An arginine stands directly beside an aspartate in a loop of the target, a DUF4097 family beta strand repeat-containing protein from Streptomyces. The binder is a nanobody that reaches this loop and its neighbours with all three CDRs. Every structure and outcome here is a computed prediction, untested by experiment.

Target: MNVEVLVPRTVAVDLRTSGGDVTETFTVTPDRAEGRTSGGDVKIHVPRDSYAVEASTSGGTRKVKVPTDDRSPHRITAHTQGGDVTVAS

Starting nanobody: QVQLQESGGGLVQAGGSLRLSCAASGSIDSFHRMDWDRQAPGKQRELVATIYHSGSTYYADSVKGRFTISRDNAKNTVYLQMNSLKPEDTAVYYCNAKDADDDGKYTDYWGQGTQVTVSS

A model of the two together, with the target as the first chain:
Amino acid sequence: MNVEVLVPRTVAVDLRTSGGDVTETFTVTPDRAEGRTSGGDVKIHVPRDSYAVEASTSGGTRKVKVPTDDRSPHRITAHTQGGDVTVAS
Amino acid sequence: QVQLQESGGGLVQAGGSLRLSCAASGSIDSFHRMDWDRQAPGKQRELVATIYHSGSTYYADSVKGRFTISRDNAKNTVYLQMNSLKPEDTAVYYCNAKDADDDGKYTDYWGQGTQVTVSS
């Protein structure tokens, strides 16, 4: 089952599935974005800013295409085991 | 090519205040973040304060509660308000702007620096 969310305001979002994809799209820089699945892809799209990113996959490709800064108050966590993880703006 | 020009440095007695300005030749709203760094003689350059594109801020522990970073996008200028200055704050202060490409790789733009000297 695939889950997609369009988030128009700064919030904390945590979406989880077991086999489906997670897609989160933010129009305002989030305080915290978390996406997790086991079998699918995680895709997190965020506005232009710098982020503290923890992104991992066991079986797929990790693509982090946002500038990172571990000190940033804007935190992104993206994890899967079987699929790809993409964090982009 | 973005150019940054710092101003507002000078000599001040301990306990005093200064406001640094960093004027950009282009729109500062386009940058992912802007920083103030400083370098004292014989020391490594250190981060002092950051303002993110969102307007969120970060401060080094040594300046928390005394320094405030802010910006005016209409004037393409970033500020550092420095209060309760100590001799340890003596340094050249540099403005830095960071922009990133579609792959998240930063390009840094640096100003030439402005000297702040705090006498006891």
């Amino acid at each position: 089952m695939n889950v997609e969310v369009l988030v128009p305001r700064t919030v904390a979002v945590d979406l989880r599935t077991s086999g489906g994809d997670v897609t989160e799209t933010f129009t305002v820089t989030p305080d915290r974005a978390e996406g997790r699945t086991s079998g699918g892809d995680v895709k997190i799209h965020v506005p232009r800013d710098s982020y503290a990113v923890e992104a991992s996959t066991s079986g797929g490709t990790r693509k982090v295409k946002v500038p990172t800064d571990d000190r940033s108050p804007h935190r992104i966590t993206a994890h899967t085991q079987g699929g790809d993880v993409t964090v982009a703006s | 090519q973005v150019q940054l020009q710092e101003s507002g440095g000078g000599l001040v007695q301990a306990g005093g205040s200064l406001r640094l300005s960093c004027a950009a030749s282009g729109s500062i709203d386009s940058f992912h973040r802007m920083d103030w760094d400083r370098q004292a003689p014989g020391k490594q350059r250190e981060l002092v304060a950051t303002i993110y594109h969102s307007g969120s801020t970060y401060y080094a522990d040594s300046v928390k509660g005394r320094f405030t970073i802010s910006r005016d996008n209409a004037k393409n200028t970033v500020y550092l308000q420095m209060n309760s200055l100590k001799p340890e704050d003596t340094a050249v202060y540099y403005c830095n702007a960071k922009d990133a490409d579609d792959d998240g790789k930063y390009t840094d733009y640096w100003g030439q620096g402005t000297q702040v000297t705090v006498s006891s």

Numbering runs sequentially along each chain, with no antibody scheme. The target's arginine and aspartate are Arg48 and Asp49, and the site also takes in its stretch from Val64 to His74. Each mutant is compared with its parent, the best design so far.

## Mutant 1

Changing Tyr52 to Phe, Ser54 to Asn and Tyr58 to Val, all in CDR2, gives a large predicted loss. In the parent, Tyr52 hydrogen-bonds to the target's Asp69, Ser54 bonds to its His74, and Tyr58 rests on its Arg71. The mutant has no reliable placement, and the three effects cannot be separated.

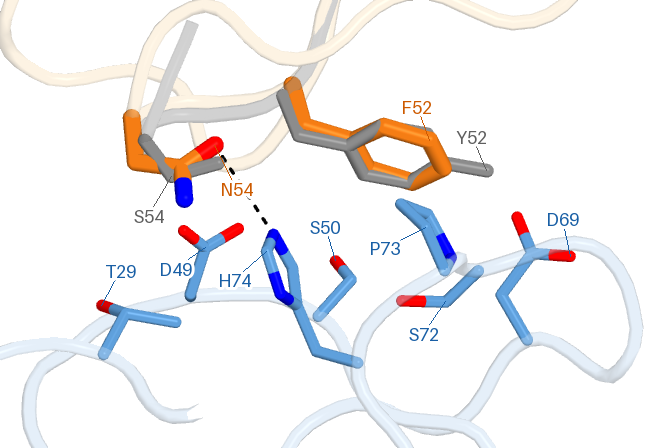
Tyr52 to Phe and Ser54 to Asn near the target's Asp69 and His74, with old side chains gray, new ones orange and target residues blue. Here and below, any dashes link polar atoms that lie close in one sampled model; the description keeps to bonds found in a majority of the models.

## Mutant 2

With Asp99 to Leu and Gly104 to Tyr in CDR3, the design is inferior by the score. Leucine gives up a salt bridge to the target's Arg48, although the binder's Asp29 and His53 gain hydrogen bonds to that arginine. Tyrosine lies against the target's Lys65, Val66 and Pro67, which glycine only grazed. More contact does not guarantee a better prediction.

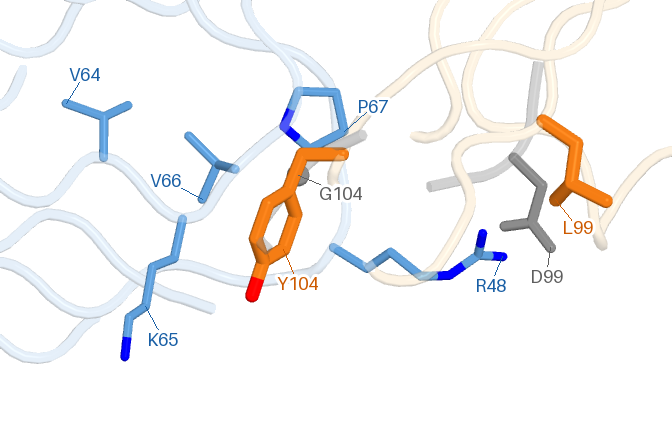
Gly104 to Tyr and Asp99 to Leu, with the target's Arg48, Lys65 and Pro67.

## Mutant 3

His32 to Arg in CDR1, with Tyr52 to Lys, comes out far behind in the prediction. The histidine sat against the target's Arg48, Asp49 and Pro67, and the tyrosine against its Ser50, Asp69, Ser72 and Pro73. No dependable pose emerges. Despite the nearby aspartates, long cations may be poor substitutes for these rings.

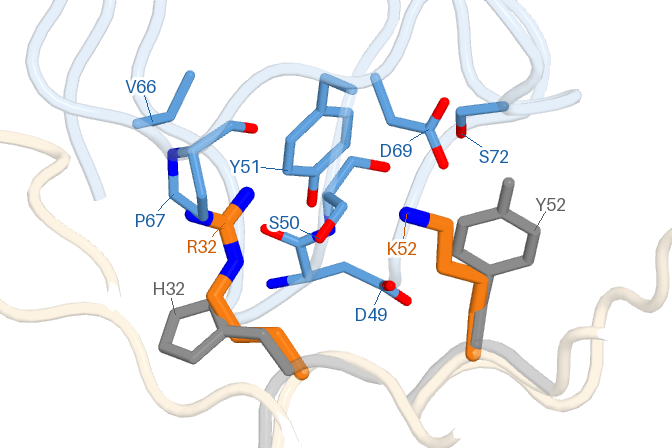
Tyr52 to Lys and His32 to Arg, overlaid on the parent's pose by the target's Asp49, Pro67 and Asp69.

## Mutant 4

His32 to Thr alone is a predicted gain and becomes the parent. Threonine stays against the target's Asp49 and Pro67 but loses histidine's hydrogen bond and packing with Arg48, so these appear dispensable. The binder's Tyr106 adds a bond to the backbone of the target's Thr68, which may contribute.

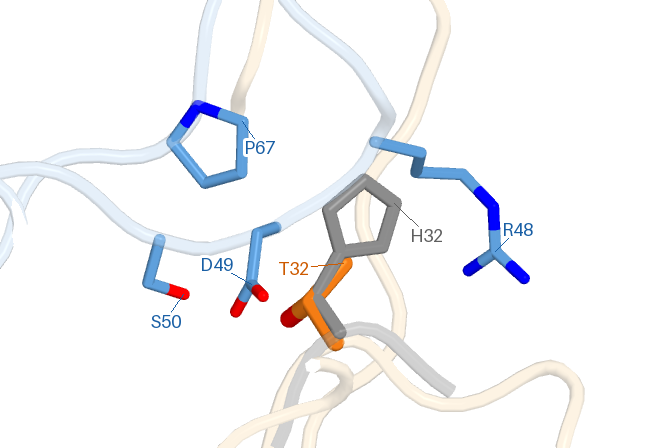
His32 to Thr among the target's Arg48, Asp49, Ser50 and Pro67.

## Mutant 5

Thr32 to His, Arg33 to Gln and Tyr106 to Gln together are superior by the score, and all are carried forward. The restored histidine touches the target's Asp49 and Pro67, as threonine did. Gln33 trades a salt bridge with the target's Asp69 for hydrogen bonds to both Asp69 and Ser50, as an amide can both donate and accept. In CDR3, Gln106 abandons tyrosine's contacts with the target's Ser50, Pro67 and Thr68. Since His32 is a reversion, the advance over the start belongs to the glutamines, in unknown shares.

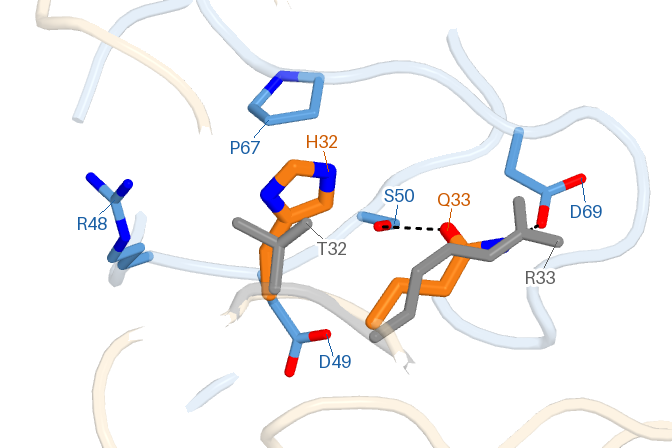
Thr32 to His and Arg33 to Gln, with the target's Asp49, Ser50, Pro67 and Asp69.

## Mutant 6

Ser54 to Asp falls behind in the prediction. The hydrogen bonds to the target's Asp49 and His74 survive, but contact with its Thr29 goes. The new carboxylate also sits close to that of Asp49, making repulsion a likely cost.

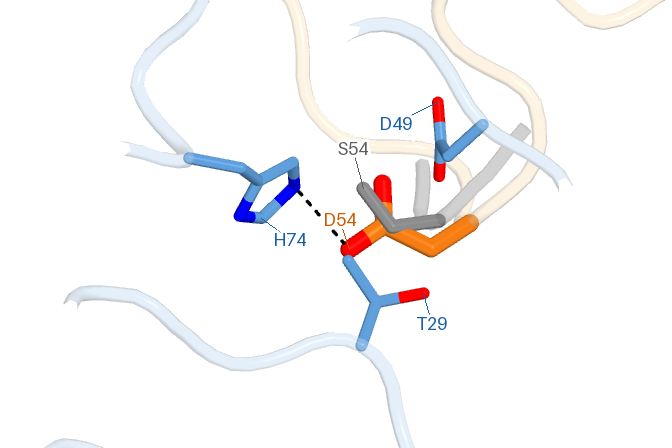
Ser54 to Asp beside the target's Thr29, Asp49 and His74.

## Mutant 7

Asp103 to Gln, in CDR3, leaves the prediction essentially level, and the parent stays. A salt bridge to the target's Lys65 becomes simple packing, while the binder's His53 gains contact with the target's Arg48. The charge pair seems to be worth little, as is common for exposed salt bridges.

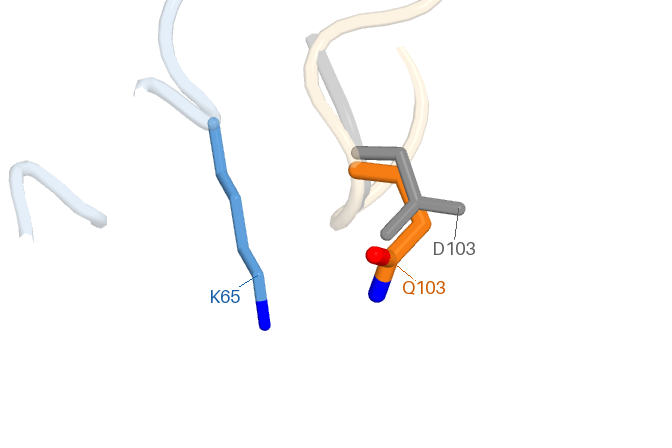
Asp103 to Gln next to the target's Lys65.

## Mutant 8

Tyr52 to His produces a large predicted loss. Tyrosine spans the target's Ser50, Asp69, Ser72 and Pro73, bonding to Asp69 and the Ser72 backbone. The shorter histidine keeps only Pro73 and bonds to Asp49 instead. The binder's Gln33 also loses its bond to the target's Asp69, and His53 its hold on Asp49, suggesting that tyrosine organizes its neighbours.

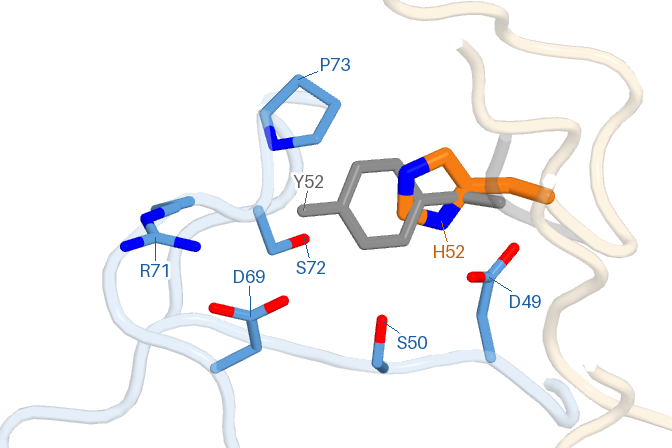
Tyr52 to His among the target's Asp49, Asp69, Ser72 and Pro73.

## Mutant 9

Pairing Ser54 to Asp with Tyr58 to Phe proves inferior by the score. Phenylalanine preserves the packing on the target's Arg71. Asp54 now finds a salt bridge with the target's Arg9 but remains near its Asp49. The result resembles that of Asp54 alone, so the bridge brings no evident rescue.

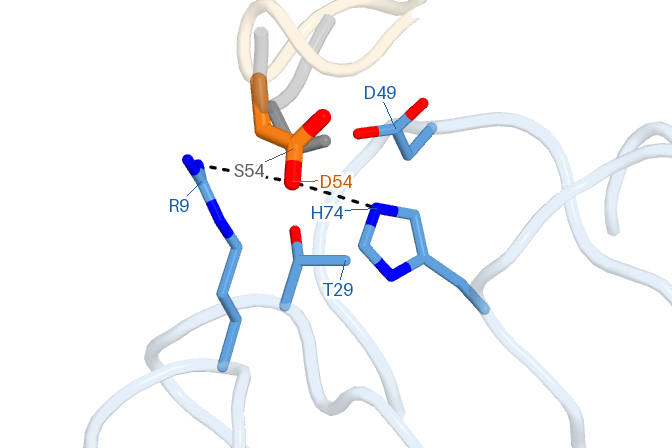
Ser54 to Asp with the target's Arg9, Thr29, Asp49 and His74.

## Mutant 10

Ser54 to His ends up far behind in the prediction. Histidine retains contact with the target's Thr29 and the main-chain bond to its Asp49, but loses both packing and hydrogen bonding with His74. Negative charge is therefore not the only hazard here: the position probably needs serine's small size too.

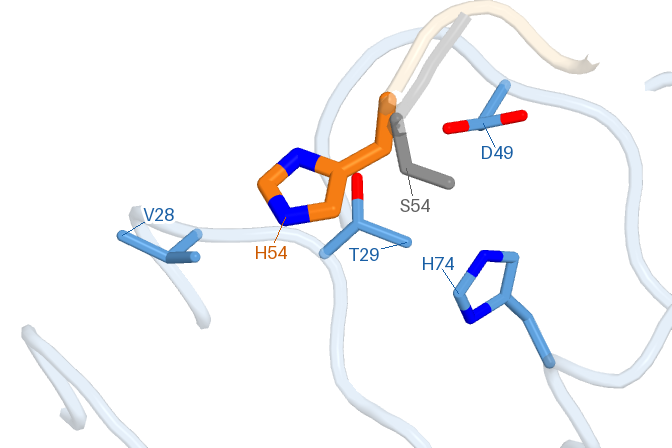
Ser54 to His near the target's Thr29, Asp49 and His74.

## Mutant 11

His32 to Trp is far inferior by the score. The indole adds the target's Arg48 and Val66 to histidine's contacts with Asp49 and Pro67. These contacts alone do not explain the loss, but with threonine and histidine both tolerated, excess bulk is a reasonable inference.

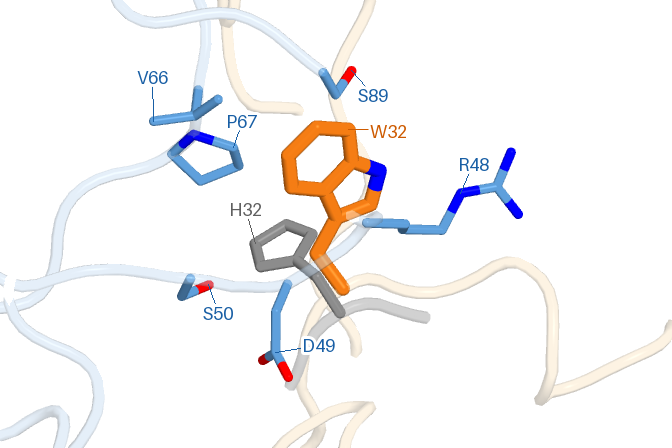
Trp in place of His32, with the target's Arg48, Asp49, Val66 and Pro67.

## Mutant 12

Tyr58 to Ala with Asp103 to Leu brings a predicted loss. Alanine scarcely reaches the target's Arg71, although the binder's Thr50 gains a hydrogen bond to it. Leucine forfeits the salt bridge to the target's Lys65. Glutamine lost that bridge harmlessly, which casts suspicion on the missing ring, though leucine also packs less than glutamine did.

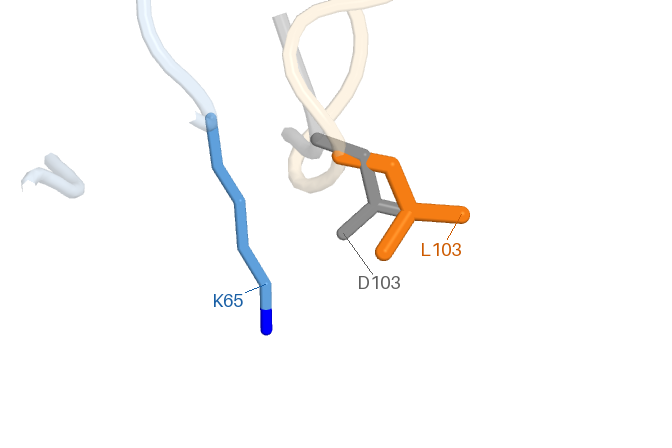
Asp103 to Leu beside the target's Lys65.

## Mutant 13

Ser30 to Leu in CDR1, with Asp99 to Leu, comes out ahead in the prediction and becomes the parent. Position 30 bonds to the target's Arg48 through its main chain, so leucine preserves that link. Leu99 leaves Arg48, and the binder's Asp29 takes over the salt bridge and adds a main-chain bond. This exchange may underlie the gain. Leu99 also appeared in the unsuccessful mutant 2, however, and neither leucine is tested alone.

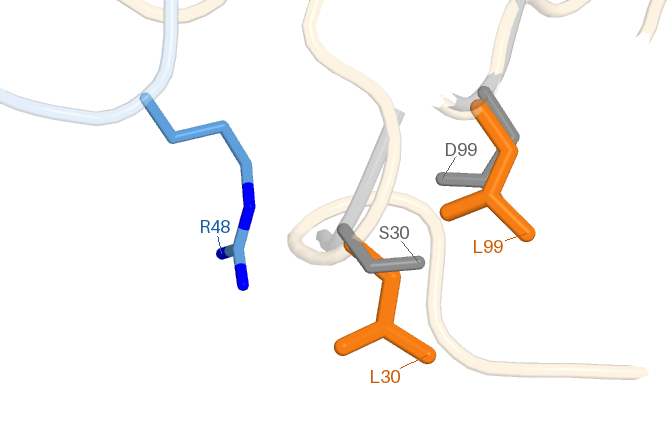
Ser30 to Leu and Asp99 to Leu around the target's Arg48.

## Mutant 14

A large predicted loss follows Leu30 to Tyr with Tyr52 to His. Tyr30 keeps the main-chain bond to the target's Arg48. His52 bonds to the target's Asp49 and Ser50 in place of Asp69 and the Ser72 backbone. Again the binder's Gln33 loses Asp69, and framework residue Leu47 leaves the target's Arg71. Given mutant 8, His52 could account for the result.

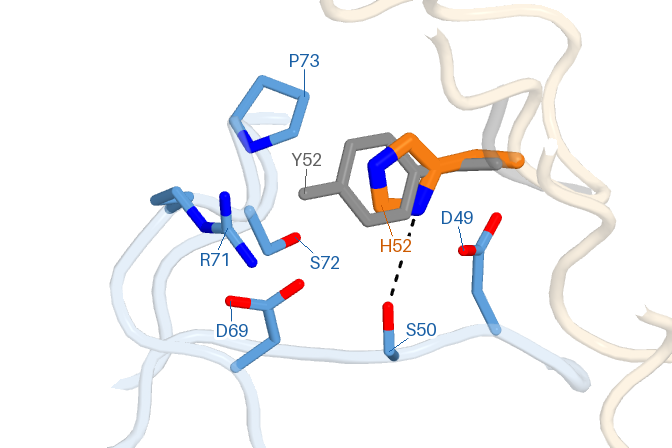
Tyr52 to His with the target's Asp49, Ser50, Asp69 and Ser72.

## Mutant 15

Phe31 to Gly, Ser54 to Asp and Tyr58 to Gly leave the design far behind in the prediction. Asp54 again approaches the target's Asp49, and Gly58 offers its Arg71 no packing. Phe31 only brushed the target's Arg48, yet the binder's Asp29 and His53 now lose bonds to that arginine. Perhaps the phenylalanine helps shape CDR1.

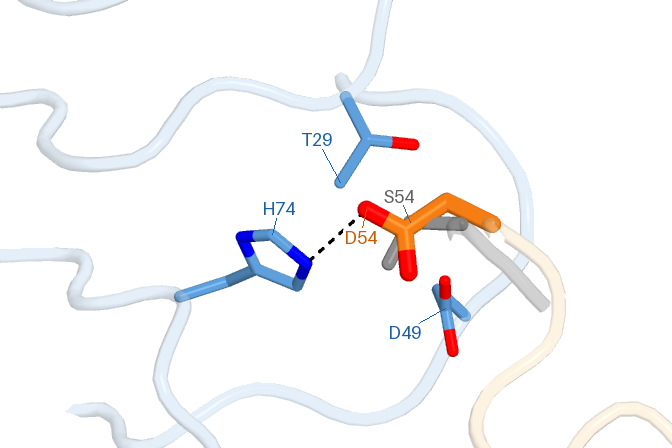
Ser54 to Asp near the target's Thr29, Asp49 and His74.

## Mutant 16

The combination of His32 to Lys, Tyr52 to Ile and Gly104 to Asn is far inferior by the score. No trustworthy pose is found. The mutations remove the ring on the target's Pro67, the tyrosine bonded to its Asp69, and a glycine whose backbone pairs with that of its Lys65. Any of them could contribute.

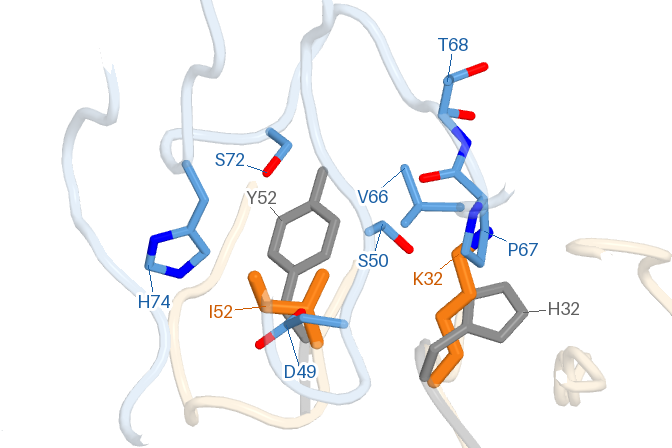
Tyr52 to Ile and His32 to Lys, overlaid on the parent's pose by the target's Asp49, Pro67 and Ser72.

## Mutant 17

For Asp29 to Glu, Tyr58 to Glu and Ala100 to Val, the predicted loss is large. Glu29 keeps the charge but loses both the salt bridge and the main-chain bond to the target's Arg48. Glu58 hardly meets the target's Arg71, despite their opposite charges. Val100 rests on the target's Pro67 as alanine did, while the binder's Gly104 loses its backbone pairing. Matching charges seems insufficient without the right geometry.

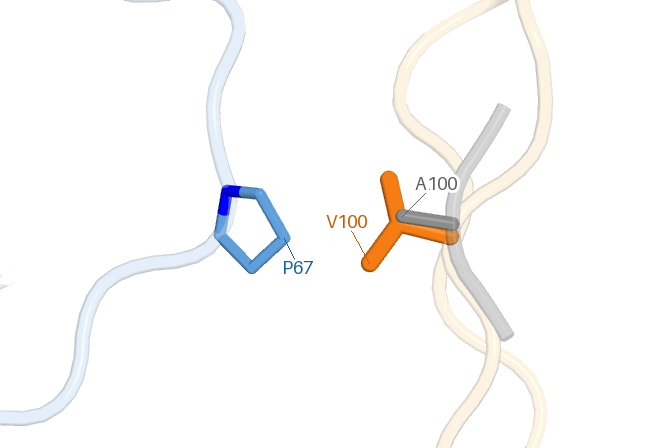
Ala100 to Val against the target's Pro67.

## Mutant 18

His32 to Thr, His53 to Arg and Asp102 to Glu come out behind in the prediction. Thr32 adds a hydrogen bond to the target's Ser50, Arg53 reproduces histidine's contacts with its Arg48 and Asp49, and position 102 stays marginal to its Lys65. The likelier cost is indirect: the binder's Asp29 releases the target's Arg48, and Gly104 loses its bond to Lys65.

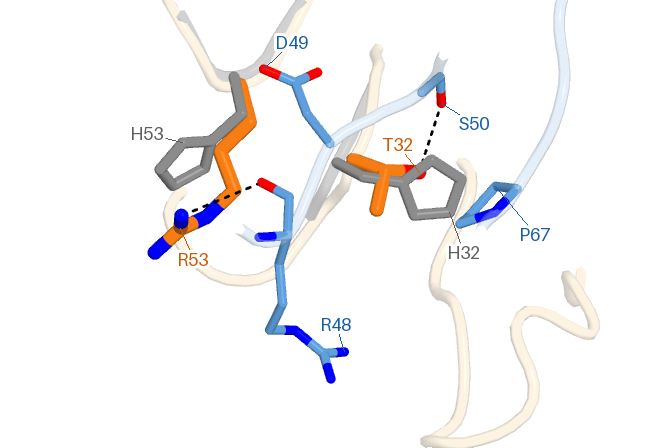
His53 to Arg and His32 to Thr, with the target's Arg48, Asp49, Ser50 and Pro67.

## What the target asks of a binder

The best design is mutant 13, far superior to the start by the score and with a confidently modelled interface. It carries Ser30 to Leu, Arg33 to Gln, Asp99 to Leu and Tyr106 to Gln.

Final nanobody: QVQLQESGGGLVQAGGSLRLSCAASGSIDLFHQMDWDRQAPGKQRELVATIYHSGSTYYADSVKGRFTISRDNAKNTVYLQMNSLKPEDTAVYYCNAKLADDDGKQTDYWGQGTQVTVSS

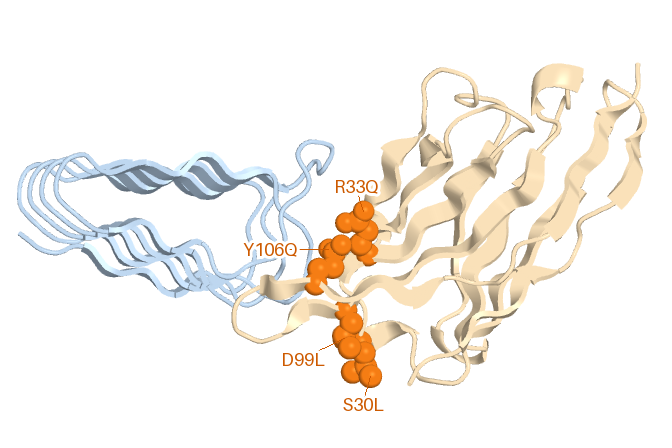
The whole final complex, with the target pale blue, the binder pale orange and side chains that differ from the start as orange spheres.

The predictions favor an interface centred on CDR2. Tyr52 supplies a long, hydrogen-bonding ring reaching the target's Asp69 and Ser72, and small, neutral Ser54 fits between the target's Thr29, Asp49 and His74. His53 holds the target's Arg48 and Asp49, while an aromatic ring at binder position 58 appears to suit its Arg71.

In CDR1, they favor Asp29 paired with the target's Arg48, a modest side chain such as histidine or threonine at 32, and Gln33 linking the target's Ser50 and Asp69. In CDR3, the best design keeps Ala100 on the target's Pro67 and Gly104 against its Lys65 backbone, while the charge at 103 seems optional.

The predictions argue against replacing Tyr52, putting acid or bulk at 54, or enlarging 32. Less certainly, because those mutations came in groups, they also disfavor removing the ring at 58 or altering Gly104.